The target here is a FixH family protein from Myxococcales, and the binder is a 65-residue minibinder.

Target sequence: MASHRLPSLACTLPLAFAAALGLGCDGNGEDDAMDAGSDDGLRMCDQETRADDFAVDLSKMGERYVTTIVDAMPAEPTRGDNTWTVRLTDGSGAPVEGIAIDVKPWMPDHGHGTSVEEQVTEMGDGEYMFTPLNLHMAGYWEITLELTDAAGELDTVMFAVCVD

Starting binder: NRRLIRELRRKLREAYRYYQRVYQRIKRRYKGNPEKAQQLYRILLEIYRAQVRKYIREYRRKLRQ

Every structure, contact and binding effect described below was computed from structure-based models, and nothing was measured in a laboratory.

The first candidate carried two mutations, A15E and R17L, both in the binder's first helix. Predicted affinity: a decline from the parent, so the starting design stayed in place. A15 packed against the target's M73, a strand residue, and E15 still did. R17 had no steady target contact, and neither did L17. The differences lay nearby: the pose shifted, the binder's E14 lost its contacts with P74 and A75, and Y18 let go of D71. A plausible reason is that a longer, charged side chain sits less comfortably beside a methionine than a small alanine does, though the pair was tested together and the blame can't be assigned.

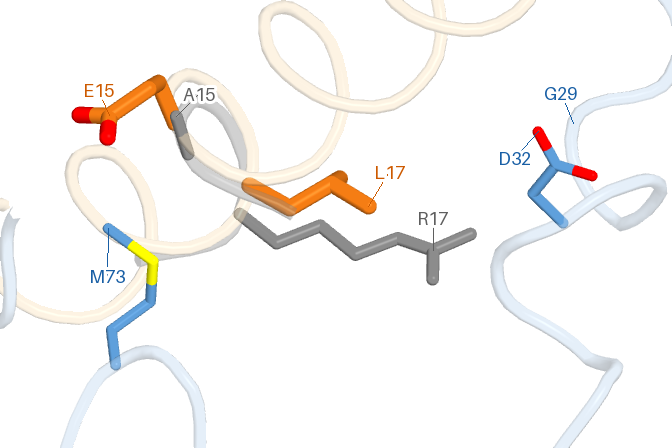
Close-up of A15E and R17L, with the old side chains in gray, the new ones in orange and the target's G29, D32 and M73 in blue. Here and below, any dashes link polar atoms that lie close in one sampled model; the discussion ignores those that don't recur across predictions.

Next came R29E, near the end of helix 1. Scored against the target, this variant showed no change in predicted affinity, and the parent was kept. R29 had been busy: its side chain hydrogen-bonded to the backbone of M123 and G124, packed on G124 and D125, and formed a salt bridge with E127. E29 kept only packing against M123 and G124. Reversing the charge next to an acidic residue sounds costly, but the pose shifted and the binder's R25 picked up hydrogen bonds to the same two backbone positions. That substitution of one arginine for another may be why the prediction held level.

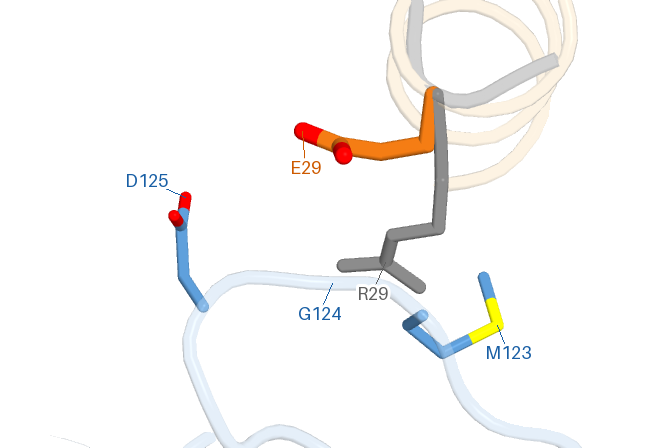
Close-up of R29E, with the old binder laid onto the new pose and the target's M123, G124 and D125 drawn.

The third candidate paired R13Y with I26Y, two helix 1 positions well apart. Against the parent it was predicted to be far weaker, and it was dropped. R13 had packed on G29 and hydrogen-bonded to its backbone, while Y13 had no steady contact. I26 had packed on M123. Y26 still did, and it added packing and a hydrogen bond to E127. On paper that second change looks like a gain, yet the whole binder settled into a different pose. Two bulky aromatic rings may simply not have fitted the original arrangement, but the data don't say which of them mattered more.

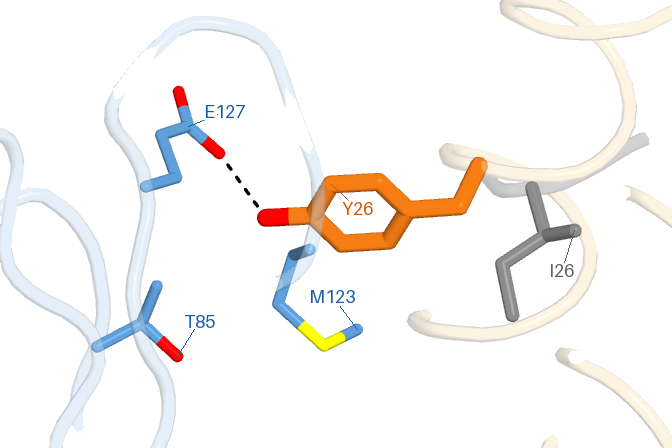
Close-up of I26Y, with the old binder laid onto the new pose and the target's T85, M123 and E127 drawn.

E14K and L40S were then made together, one on each helix. With both in place, the binder was predicted to grip the target far more loosely than the parent did, so the parent remained unchanged. E14 had packed on P74 and hydrogen-bonded to the backbone of A75, in a loop of the target. L40, in helix 2, had only grazed T121, E122 and M123. The model could not settle on a reliable placement for the double mutant, so its new contacts can't be read. Swapping an acid for a base at position 14 is the more drastic change in chemistry, but that is an inference from a pair.

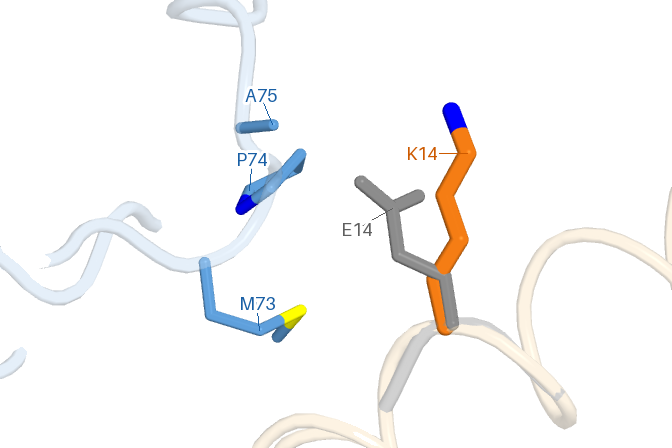
Close-up of E14K, with the variant laid onto the earlier design's pose and the target's M73, P74 and A75 drawn.

Position 14 came up again in the next candidate, this time as E14R alongside R21E, both in helix 1. On this prediction the two mutations would make binding much weaker, and neither was carried forward. R21 had formed a salt bridge with the target's D71, so a glutamate there would set two negative charges near each other, a likely source of trouble. E14 also lost its acidic character, as it had in the previous candidate. Again the model gave no dependable placement, and the two effects can't be separated.

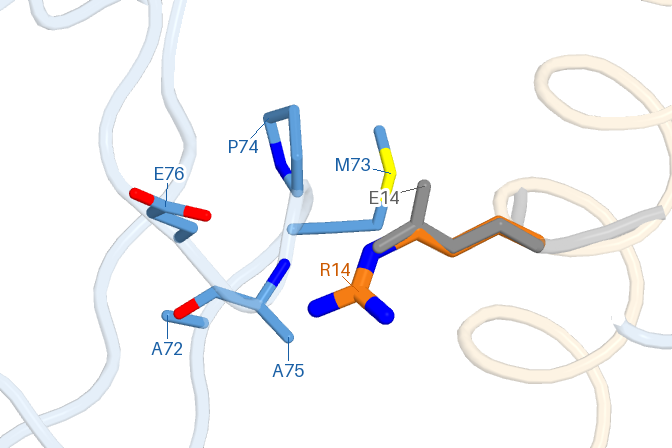
Close-up of E14R, with the variant laid onto the earlier design's pose and the target's A72, M73, P74, A75 and E76 drawn.

I5E changed a residue near the start of helix 1. Predicted affinity: no departure from the parent, which was retained. I5 had no steady contact with the target, and E5 had none either. The pose moved somewhat, but a swap from greasy to charged probably costs little at a position that doesn't touch the partner.

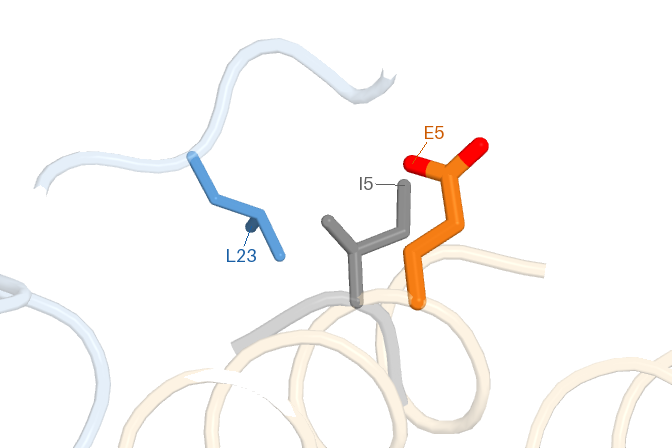
Close-up of I5E, with the target's L23 drawn.

I26K revisited position 26, now as a single mutation. Scored against the target, the variant showed a large loss in predicted affinity, and the parent stayed. I26 had packed on M123, a strand residue. With lysine there, the model no longer found a trustworthy placement, so there are no new contacts to compare. Losing a hydrophobic side chain opposite a methionine, and gaining a charge in its place, is a reasonable explanation. Because nothing else was changed, this result belongs to position 26 alone.

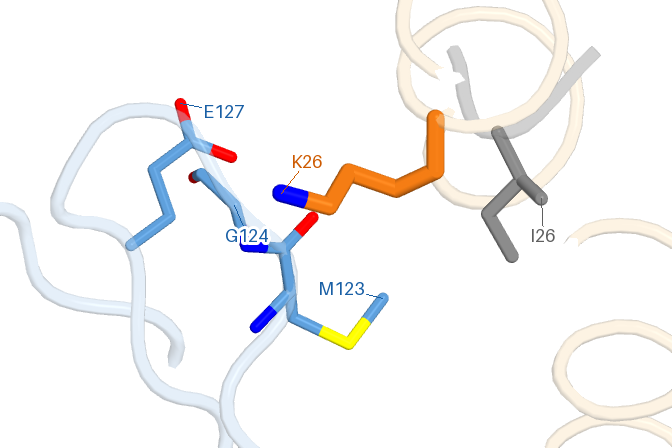
Close-up of I26K, with the variant laid onto the earlier design's pose and the target's M123, G124 and E127 drawn.

The eighth candidate combined R9Q in helix 1 with L45Y in helix 2. Compared with the parent, it was predicted to be stronger, and it became the new parent. The direct contacts are little help in explaining this. R9 had packed on L23, whereas Q9 only skimmed G22 and D26. Position 45 had no steady contact with the target as leucine or as tyrosine. What did appear, as the pose shifted, was packing between the binder's Y55 and the target's M73. That may have contributed, but neither mutation can claim the improvement.

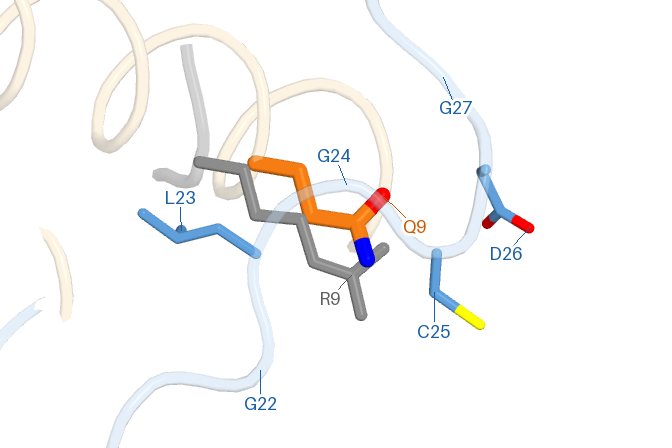
Close-up of R9Q, with the target's G22, L23, G24, C25, D26 and G27 drawn.

R10E was tried on this new parent. Once it was made, the binder was predicted to grip the target about as tightly as before, so the mutation was not adopted. In the starting design R10 had paired with D35, but in the current parent it had no steady target contact, and E10 had none either. With no partner to lose, the reversal of charge presumably had little to act on. The one recorded gain was packing between the binder's R29 and D125.

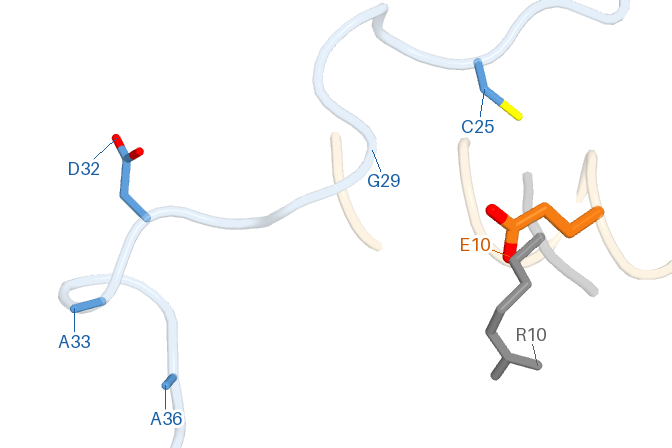
Close-up of R10E, with the target's C25, G29, D32, A33 and A36 drawn.

Y18W swapped one aromatic residue for a larger one in the middle of helix 1. On this prediction, the mutation would make binding stronger, and W18 was carried forward. Y18 had packed on D71, A72 and M73. W18 kept M73 but exchanged the other two for T83 and M129, on neighboring strands. The change had costs: R25 lost its salt bridge with D71, while E14 and Y55 lost their packing on M73. The broader, greasier ring of tryptophan, set between two methionines, may have more than made up for that.

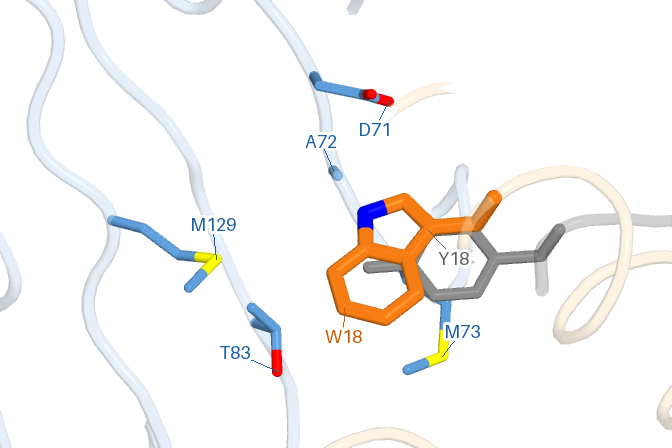
Close-up of Y18W, with the target's D71, A72, M73, T83 and M129 drawn.

Q51H altered a helix 2 residue facing the same patch. Predicted affinity: an improvement over the parent, and H51 was kept. Q51 had packed only on M73. H51 still packed there, reached D81 and N82 in the adjoining loop, and formed a hydrogen bond with T83. The pose shifted too, with A15 and Y55 of the binder packing on M73 and I47 packing on T83. Histidine's ring can both pack and hydrogen-bond, which probably suits a spot where a methionine sits beside polar residues.

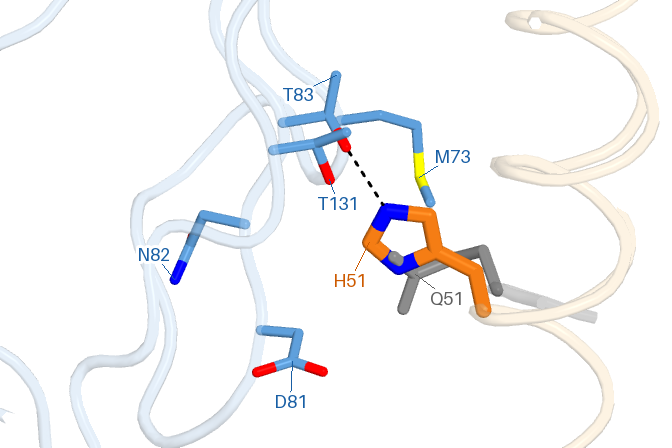
Close-up of Q51H, with the target's M73, D81, N82, T83 and T131 drawn.

Y45L put leucine back at position 45 in helix 2. Scored against the target, this variant showed no change in predicted affinity, and Y45 remained. By this point Y45 packed on the target's L13, while L45 had no steady contact and the pose shifted. The L13 contact therefore seems to carry little weight in this parent. That also casts some doubt on how much L45Y added when it arrived alongside R9Q, although the background has changed since then.

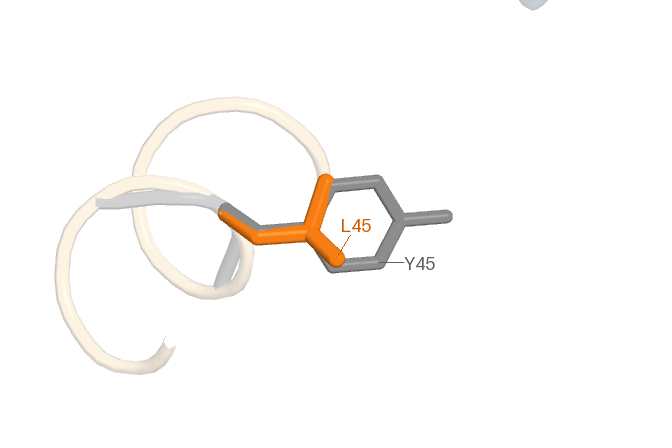
Close-up of Y45L, with the old binder laid onto the new pose; no target residue is near enough to be drawn.

Y30P and Q38L were introduced together, the first at the end of helix 1 and the second in helix 2. Against the parent, the pair was predicted to be weaker, and it was set aside. Y30 had packed on M123 and used its side chain to hydrogen-bond to that residue's backbone. P30 made no steady contact. Meanwhile L38 gained packing on the target's L6, which Q38 had only brushed, and the binder's R6 packed on D31. Those gains evidently did not make up the difference. Proline can't offer tyrosine's ring or hydroxyl, so the loss at M123 is the likelier cause, though the pairing leaves room for doubt.

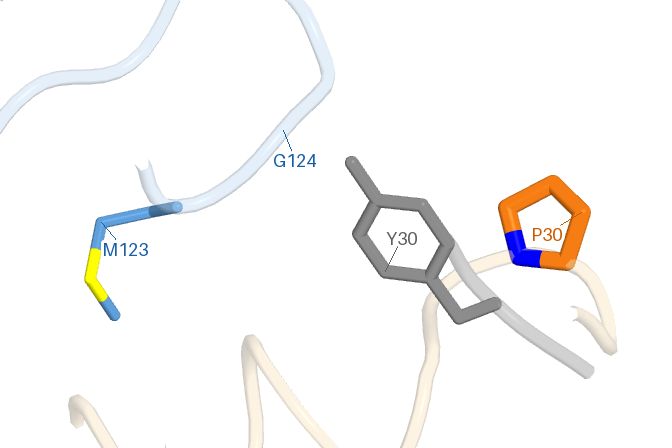
Close-up of Y30P, with the target's M123 and G124 drawn.

Position 30 changed again in Y30R, joined by Y55K in helix 2. With both made, the binder was predicted to hold the target far more loosely than the parent, which was retained. R30 kept the hydrogen bond to the backbone of M123 but not the packing, and K55 lost Y55's contact with M73. Elsewhere, R10 paired with D32 and R29 with D125, but R29 gave up its hydrogen bonds to the backbone of M123 and G124, and A15 came away from M73. Replacing two aromatic rings that faced methionines with charged chains is a likely reason, with the share of each unknown.

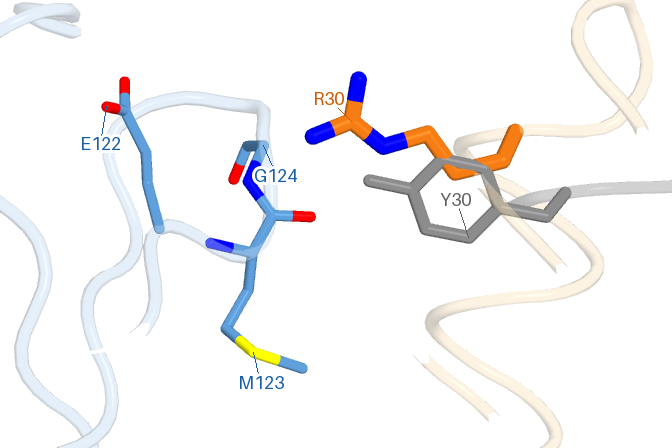
Close-up of Y30R, with the target's E122, M123 and G124 drawn.

R13S and Y16F both fell in helix 1. On this prediction, the two together would make binding no different, and the parent was kept. The contacts don't explain that result. R13 had formed a salt bridge with D26 and a hydrogen bond to the backbone of G24, while Y16 had packed on P14 and F17. After the pose shifted, neither S13 nor F16 held a steady contact.

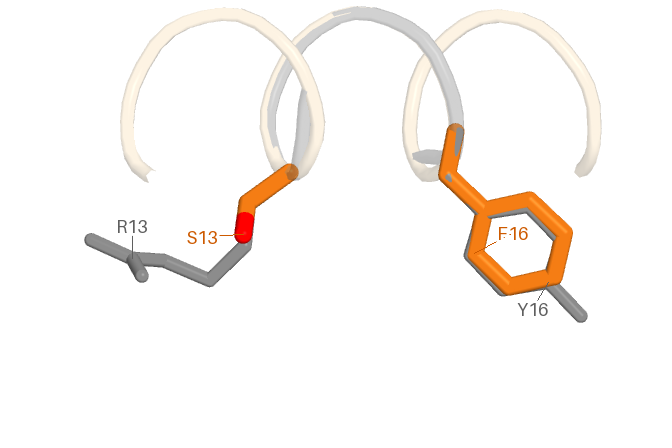
Close-up of Y16F and R13S, with the old binder laid onto the new pose; no target residue is near enough to be drawn.

I43K replaced a hydrophobic residue in helix 2 with a charged one. Predicted affinity: no departure from the parent, so I43 stayed. I43 had packed on T121, and K43 only grazed it. The binder's I47 lost its packing on M129, while V22 gained some there. Since T121 is a small, partly polar residue, a greasy partner may not be essential at this point.

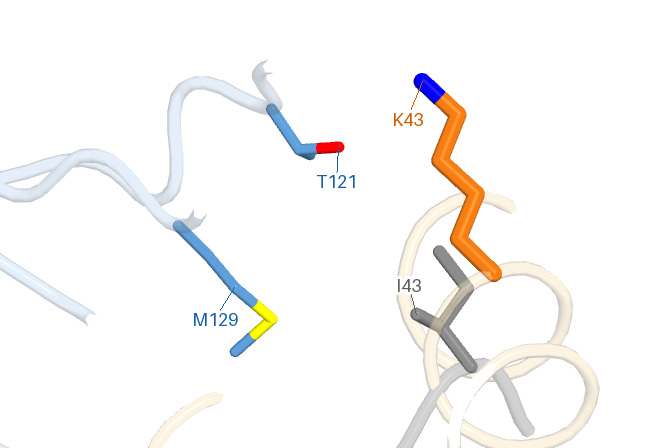
Close-up of I43K, with the target's T121 and M129 drawn.

I47V trimmed a helix 2 side chain slightly. Scored against the target, it showed no change in predicted affinity, and the parent was retained. I47 had packed on T83, M129 and T131; V47 kept the two threonines and lost the methionine. Valine is only a little smaller and just as hydrophobic, which probably explains the level result.

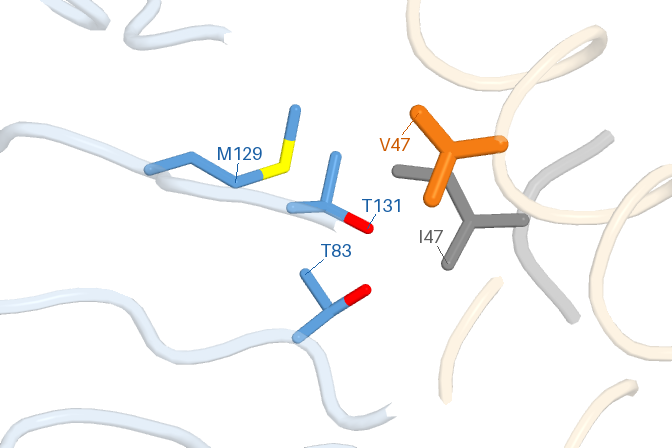
Close-up of I47V, with the target's T83, M129 and T131 drawn.

R25K exchanged one basic residue for another in helix 1. Compared with the parent, it was predicted to be equivalent, and R25 was left as it was. Both R25 and K25 formed a salt bridge with the target's E127, so the positive charge appears to be what counts here.

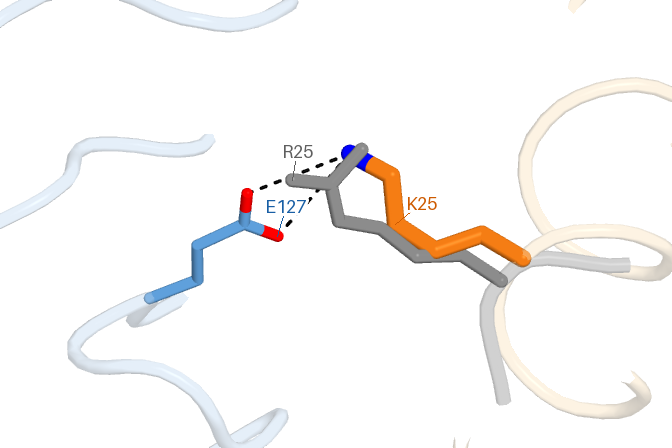
Close-up of R25K, with the target's E127 drawn.

The best design overall was therefore the one carrying R9Q, L45Y, Y18W and Q51H, and it was predicted to bind far more strongly than the starting design.

Final binder: NRRLIRELQRKLREAYRWYQRVYQRIKRRYKGNPEKAQQLYRILYEIYRAHVRKYIREYRRKLRQ

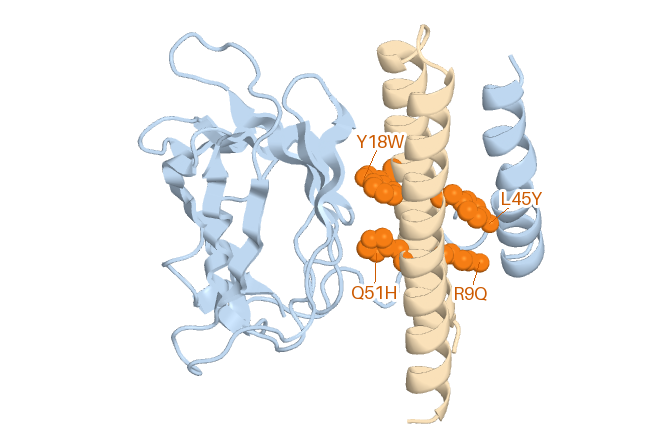
The whole final complex, with the target in pale blue, the binder in pale orange and the side chains that differ from the start shown as orange spheres.

What does this target want from a binder? The predictions favor a hydrophobic and aromatic center over its methionines, M73, M123 and M129. At position 18, tryptophan was favored over tyrosine, reaching M73, T83 and M129. Position 51 favored a side chain that can pack on M73 and also hydrogen-bond, as histidine does with T83. Position 26 favored isoleucine against M123: lysine alone was predicted to be very costly, and tyrosine fared badly too, though only alongside R13Y. Y30 and Y55 look worth keeping as aromatics over M123 and M73, but every test of them was part of a pair.

Around that center, the target's acidic residues call for positive charge. At position 25, lysine and arginine served equally well opposite E127. R21, paired with D71, is probably best left basic, although its one reversal came together with E14R. Position 29 was more forgiving, at least in the starting design, where R25 could step in. K54, which pairs with D81, was never varied.

Positive charge is not welcome everywhere. Both candidates that turned E14 basic were predicted to be much weaker, and although each carried a second mutation, the predictions favor leaving that glutamate near P74 and A75. They also favor keeping the small A15 beside M73, with the same caution about a paired test.

Other positions look freer. Changes at 5, 10, 43, 45 and 47 made no predicted difference on their own, nor did R13S and Y16F together, so these are places to adjust other properties of the binder. The main things to avoid are charges placed over the methionines, and reversed charges where a salt bridge has no substitute.